# Side-chain swaps in an antibody Fv against a glyoxalase-family protein

The starting design is an antibody Fv modelled against a glyoxalase/fosfomycin resistance/dioxygenase domain-containing protein. Its heavy chain rests on mostly hydrophobic side chains, while its light chain meets charged ones. Nothing is measured in a lab: both the structures and the outcomes come from computational prediction.

Target sequence: MARLSSQQLKVFVPARDYALSQRFYRALGFVQEDEVGNVTCFRHGTHCAFLLQDFYLRALAENLMLHLWVDDADGWWQHVHDTGMDEQFGVSCSVPEDRPWGARDFTLHDPSGVLWRIGHPL

Starting design: VH: EVQLVESGGGLVQPGGSLRLSCAASGFTLGDYLMHWVRQAPGKGLEWVASIILSFRITSYADSVKGRFTISADTSKNTAYLQMNSLRAEDTAVYYCARQEIGPGGSGAPYALDYWGQGTLVTVSS VL: DIQMTQSPSSLSASVGDRVTITCRASQSINDKYFAWYQQKPGKAPKLLIYSASKLYSGVPSRFSGSRSGTDFTLTISSLQPEDFATYYCQQQDDDGILTFGQGTKVELK

Computed backbone of the complex, before any changes:
């Protein structure tokens, strides 16, 4: 049946300040892998990875939204607060809320304006 | 070999229109940002417009906004600049140039690594 | 808006001279957004330096770029006859808009 196998899907995430973004994603809890060219892979667990690229245009970054499904959105939010990431990196972070579509999530911008929605099912 | 060849320049009266072409060879145009940069006689370089084909994002200098339209045809590997309502101050040599998008390029991001030879547009009554 | 101001507007020098050209940005910019171009009469510009200090492929090693604060400098360590040209600095902002300096003409004595 499934004859087109795949292994992973990774999105390219832009970076206005590449080093700053690398520090942000390490602080968020992603594991930084080896850099190849102008790209660094960041991984969380076995299922979640993206490619941070040293390339930036506002229209590409501020129109990019990533949805991270987690076990405990409140725990992720608490981590952001406990580390002071929003102040340290100058980014916005909302408070977790129950959404009409059956999720509890919050939003977090990265330093380049990329929007993360981090949530779990209700 | 990377090459960019502009064409379509010429003499036109104020208020007229011209379409410039930038034929690319040696690379796939859709993998790059393409720019138009002009140079009036005896003057410096002025950015005019750019396009990111993969995202269909266009940008224009204020001096040409509403009058010029940048586009591209990936099947012909060619970028275009449609110039309408031309004015005397649009008289210039028009260059097309490319810029790398993200990973996989030559490593000179944010710079125009290849330029065409230019095509002259003269707007005169 | 970021303005790029080059100085001098022109200069004359002899073969073998060390030549410096300065480009001042009106506000702080990251090195990665900054480039230098050479343009010979009747020709298109050519990329010399990208990311403020990195030498583009095929460019002679006598060319170098540096930055101090908002001042970017192009240096030709030993001027050659083929280096007579006009030099432009350029930056790109977050929206992909390019701004060029007004140019510096280098003339051989």

Numbering is sequential along each chain. In CDR-H2, heavy Phe55 and Ile57 lie against target Leu60. In CDR-H3, heavy Pro103 sits on target Phe12, Val39 and Gln53, and heavy Ile101 and Tyr110 cover target Phe55, the tyrosine also hydrogen-bonding to the backbone of target Tyr56. Light Lys32 pairs with target Asp54, light Asp94 with target Arg16 and Arg58, and light Asp95 with target Arg58.

## CDR-H2 and the neighbouring loops

Round 1 makes heavy F55W + heavy I57M + light D95H, and predicted affinity falls sharply against the start. The swaps alter the side chains on target Leu60 and remove an acid paired with target Arg58. The variant cannot be placed reliably on the target, so its new contacts are unknown and no single swap can be blamed.

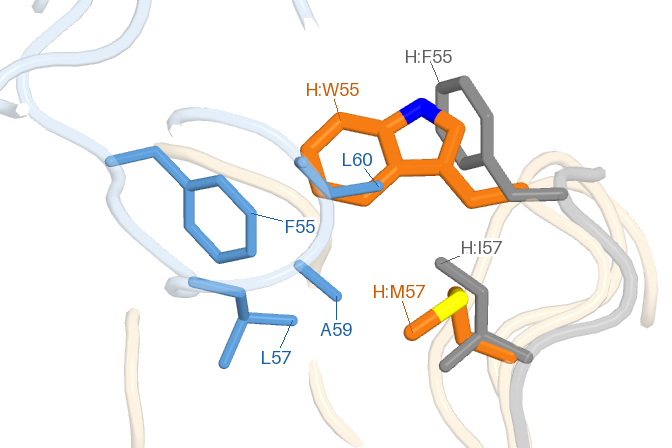
Heavy F55W + I57M laid onto the starting pose near target Leu57, Ala59 and Leu60, with old side chains gray, new ones orange and target residues blue. Here and below, any dashes link polar atoms that lie close in one sampled model; only those that persist from model to model count as bonds in the text.

In round 2, heavy F55S + heavy I57S + light D94L comes out behind in the prediction. The small serines only graze target Leu60 and Ala59. Light Leu94 keeps the backbone hydrogen bond to target Arg58 but cannot form the aspartate's salt bridges. Lost hydrophobic cover and lost charge pairing may both contribute.

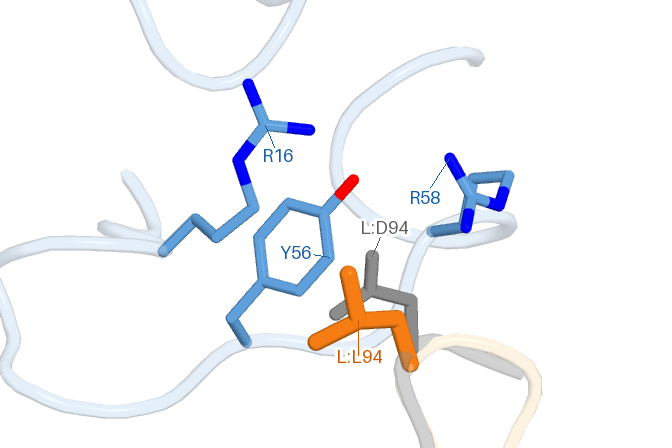
Light D94L beside target Arg16, Tyr56 and Arg58.

Round 3 tries heavy I57F + P103F + Y110L, and predicted binding is about unchanged. Heavy Phe57 shifts from target Leu60 to Leu57, heavy Phe103 keeps target Phe12 and Gln53 but loses Val39, and heavy Leu110 gives up the tyrosine's hydrogen bond and most of its packing. New contacts elsewhere, including heavy Ile52 against target Phe55, may compensate. The start remains the best design so far.

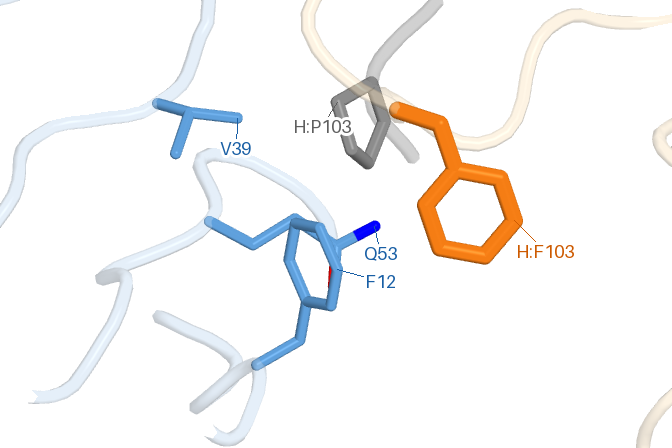
Heavy P103F beside target Phe12, Val39 and Gln53.

## The light-chain loops and the charged patch

With heavy L33P + light D94Y + light D95E, round 4 is far less likely to bind, by the model. No dependable pose emerges. Tyrosine removes the charge facing target Arg16 and Arg58, and glutamate lengthens the adjacent acid. Heavy Leu33 only brushes target Leu57, but a proline there could distort CDR-H1.

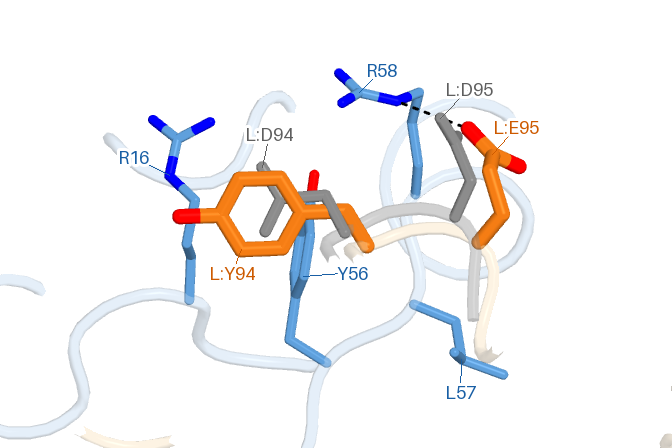
Light D94Y + D95E near target Arg16, Tyr56 and Arg58.

Round 5 combines heavy F55Y + heavy Y110M + light D95R, and predicted binding is reduced. Heavy Tyr55 still lies on target Leu60, while heavy Met110 trades target Phe55 and Tyr56 for Asn38. Light Arg95 puts a positive charge next to target Arg58, which also loses its salt bridge to light Asp94. Repulsion is a plausible cause, although light Lys32 loses its hydrogen bonds to the target backbone too.

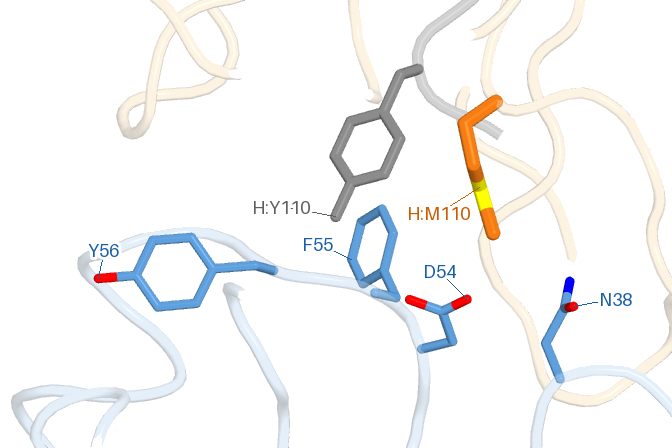
Heavy Y110M among target Asn38, Asp54, Phe55 and Tyr56.

Round 6, heavy L33I + light K32R + light D95W, comes out far behind in the prediction. In the start, light Lys32 pairs with target Asp54 and hydrogen-bonds to the backbone of target Ala15 and Arg16. Arginine keeps that charge in a different shape, whereas tryptophan replaces a partner of target Arg58 with neutral bulk. Either could hurt, but the pose is too uncertain to tell.

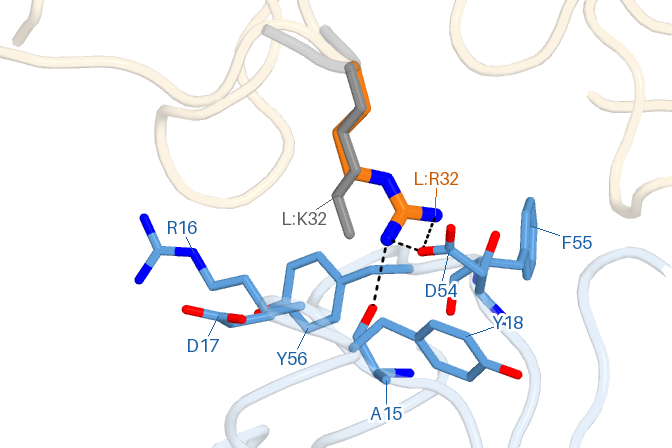
Light K32R near target Ala15, Arg16 and Asp54.

In round 7, heavy I57L + light Y33N + light D94S lowers predicted affinity. Heavy Leu57 only skims target Leu60, and light Asn33 loses the tyrosine's faint contact with target Arg16 and Tyr56. Light Ser94, like the earlier leucine, keeps the backbone hydrogen bond to target Arg58 without the salt bridges, which suggests that the acid itself matters.

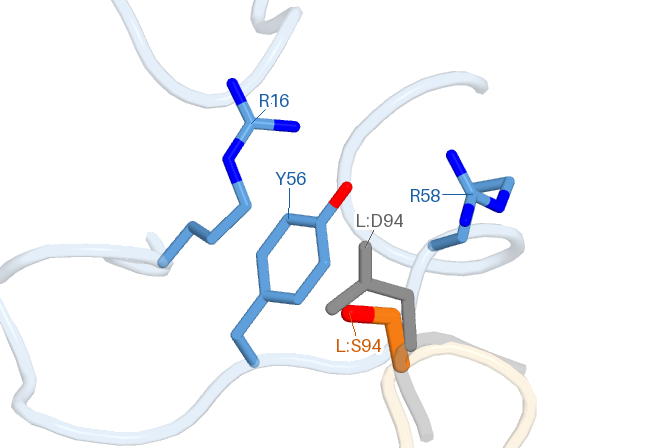
Light D94S beside target Arg16, Tyr56 and Arg58.

## CDR-H1, CDR-H3 and CDR-L3

Round 8 makes heavy L29V alone, leaving predicted binding essentially unchanged. Neither side chain touches the target steadily, which fits a neutral result, although heavy Pro103 loses contact with target Gln53. The swap is not kept.

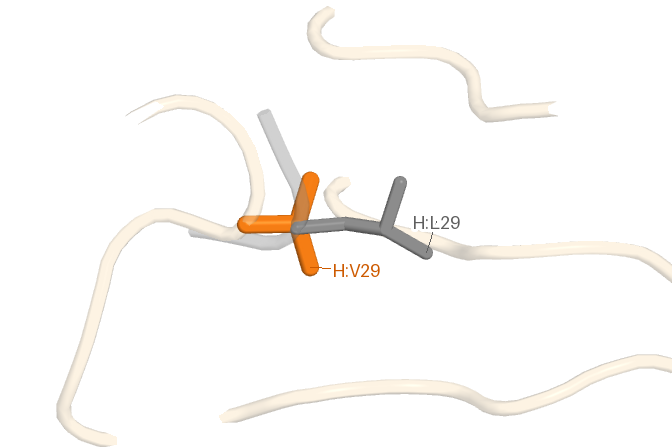
Heavy L29V, with no target residue close enough to be drawn.

Round 9 brings heavy F55E + heavy Y110E + light D94Q, and predicted affinity falls. The glutamates still rest on target Leu60 and Phe55, but charged groups are probably poor partners for those hydrophobic side chains, and the hydrogen bond to target Tyr56 disappears. Light Gln94 is polar but neutral, so the salt bridges to target Arg16 and Arg58 are again lost at this position.

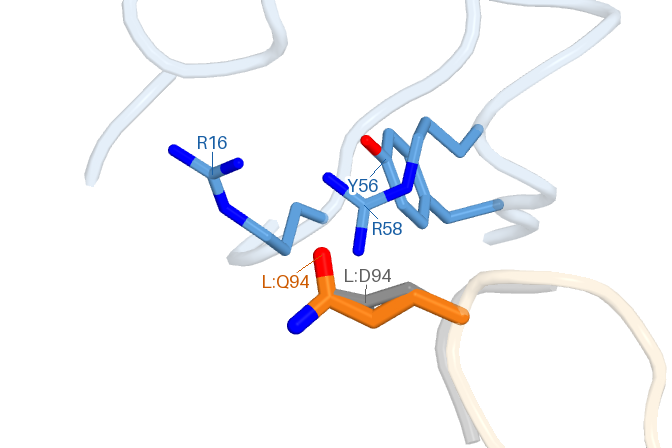
Light D94Q beside target Arg16, Tyr56 and Arg58.

For heavy E100K + heavy P103L + light G96P in round 10, predicted binding is greatly reduced. Heavy Glu100 and light Gly96 make only marginal contact in the start, whereas heavy Pro103 sits on the target's strands. With no reliable pose, contacts cannot explain the loss. Reversing a charge, removing one proline and adding another could reshape CDR-H3 and CDR-L3.

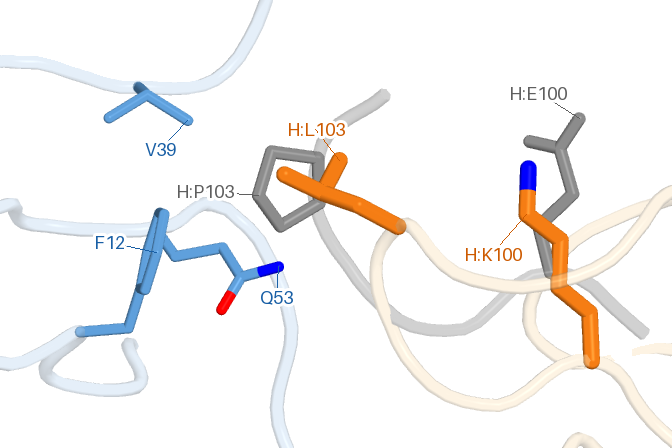
Heavy P103L + E100K with target Phe12, Val39 and Gln53.

Round 11 tries heavy I57K + heavy Y110F + light D95N and is much less likely to bind, by the model. The new contacts are unresolved. Chemically, lysine brings charge beside target Leu60, phenylalanine lacks a hydroxyl for the backbone of target Tyr56, and asparagine removes a negative charge facing target Arg58.

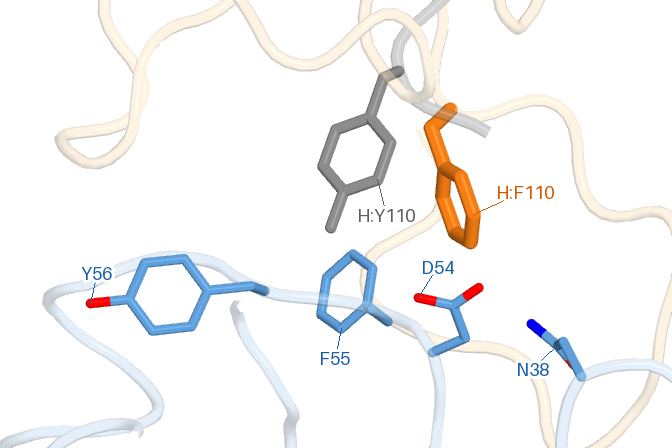
Heavy Y110F near target Asn38, Asp54, Phe55 and Tyr56.

Round 12 isolates heavy Y110M, and predicted affinity holds roughly level. Methionine gives up the tyrosine's contacts and only grazes target Asn38 and Asp54, while heavy Leu33 now meets target Phe55. The tyrosine therefore seems dispensable, and the loss in round 5 more likely involves the other swaps. The start is still the best design so far.

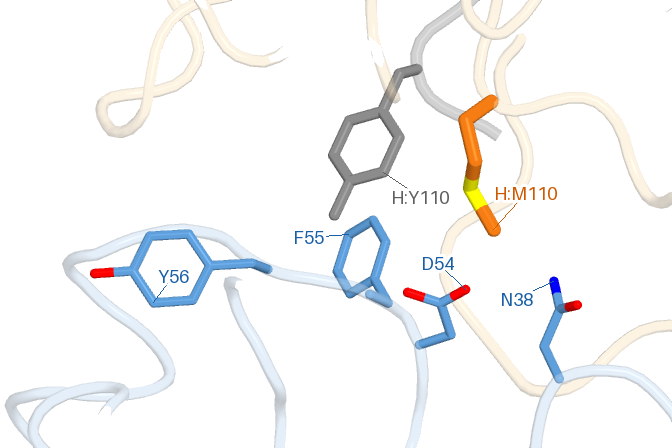
Heavy Y110M near target Asn38, Asp54, Phe55 and Tyr56.

In round 13, heavy P103D + light D95S + light G96I sends predicted affinity steeply down. No trustworthy pose is found. Aspartate would put charge against target Phe12 and Val39, serine cannot form a salt bridge with target Arg58, and isoleucine may restrict a loop that relies on glycine's flexibility.

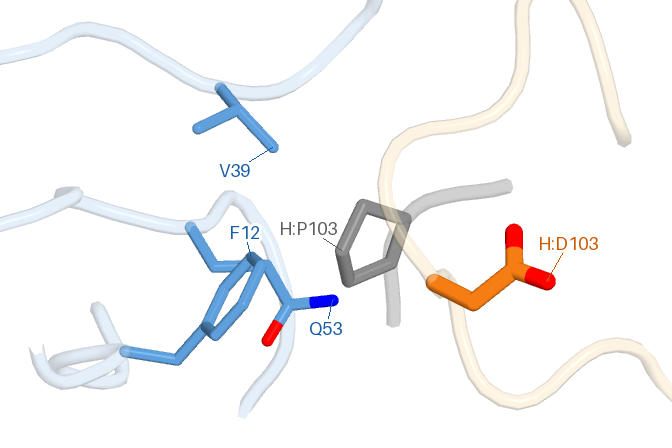
Heavy P103D beside target Phe12, Val39 and Gln53.

Round 14, heavy Y110S + light D95E + light G96S, also lands far behind in the prediction. Its placement is uncertain, so the cause stays open. Serine offers target Phe55 much less surface than tyrosine does. Glutamate preserves the charge facing target Arg58, so the acid's reach, or the glycine next to it, may matter as well.

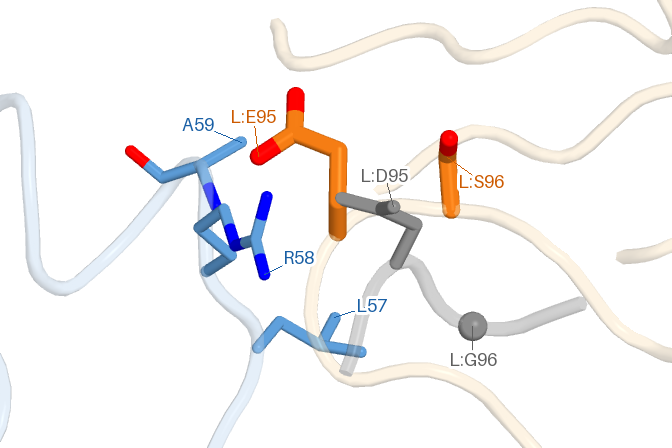
Light D95E + G96S near target Leu57, Arg58 and Ala59.

## The heavy-chain loops and the target's strands

Round 15 makes heavy L33M + F55Y + G104F, and predicted affinity rises. Heavy Phe104 lies against target Phe12, where glycine had no steady contact. Heavy Tyr55 keeps target Leu60 and adds a hydrogen bond to target Gln53, while heavy Met33 makes no lasting contact. Elsewhere, heavy Ile52 and Ile57 gain target Phe55 and Leu57 respectively, and light Lys32 loses its hydrogen bond to target Arg16.

The added aromatic packing is a plausible reason, but no swap is isolated, and heavy F55Y also appears in the losing round 5. All three swaps carry forward in the new best design so far.

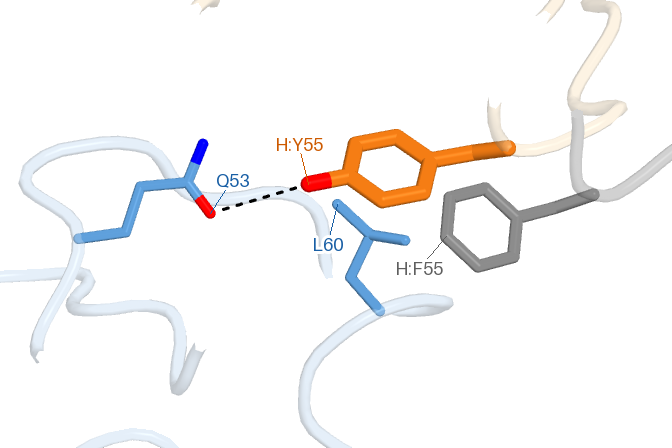
Heavy F55Y with target Gln53 and Leu60.

Round 16 adds heavy E100N to that design, and predicted binding is improved again. Neither glutamate nor asparagine contacts the target steadily here, but the backbone of heavy Ile101 gains a hydrogen bond to target Asn38, and heavy Pro103 settles against target Val39. The effect appears indirect: a shorter, neutral side chain may let CDR-H3 sit better. The swap is kept.

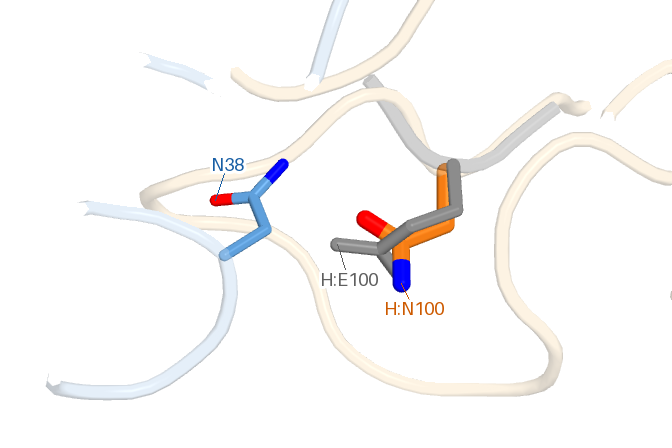
Heavy E100N with target Asn38.

## The whole interface

The best design overall carries heavy L33M + F55Y + E100N + G104F with an unaltered light chain. It comes out far ahead of the start in the prediction, although confidence in its modelled interface is only moderate.

Final design: VH: EVQLVESGGGLVQPGGSLRLSCAASGFTLGDYMMHWVRQAPGKGLEWVASIILSYRITSYADSVKGRFTISADTSKNTAYLQMNSLRAEDTAVYYCARQNIGPFGSGAPYALDYWGQGTLVTVSS VL: DIQMTQSPSSLSASVGDRVTITCRASQSINDKYFAWYQQKPGKAPKLLIYSASKLYSGVPSRFSGSRSGTDFTLTISSLQPEDFATYYCQQQDDDGILTFGQGTKVELK

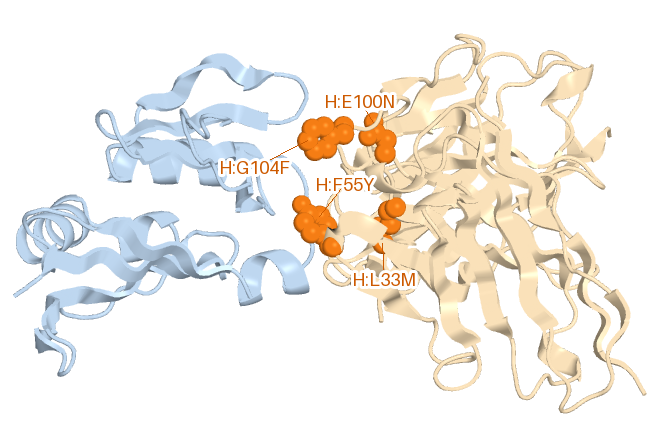
The final complex, with the target pale blue, the binder pale orange and side chains that differ from the start as orange spheres.

On the light chain, the predictions favor short acids, Asp94 and Asp95, facing target Arg16 and Arg58, with Lys32 opposite target Asp54. Every variant that replaces either aspartate or light Gly96 falls behind, though always alongside other swaps.

On the heavy chain, they favor hydrophobic or aromatic side chains: Tyr55 and Ile57 over target Leu60 and Leu57, Ile52 and Ile101 on target Phe55, and Pro103 on target Phe12 and Val39. Heavy Phe104 belongs to the favored combination, but neither its contact with target Phe12 nor the hydrogen bond from heavy Tyr55 is among the final design's main contacts. Asparagine is preferred to glutamate at heavy position 100, beside the stretch of backbone that hydrogen-bonds to target Asn38 and Gln53. Heavy Tyr110 lies on target Phe55, although methionine is tolerated there in the starting design.

The combinations that the predictions disfavor suggest avoiding neutral or positive replacements for the acids facing target Arg58, small or charged side chains on the hydrophobic patches, and swaps that may stiffen CDR-L3.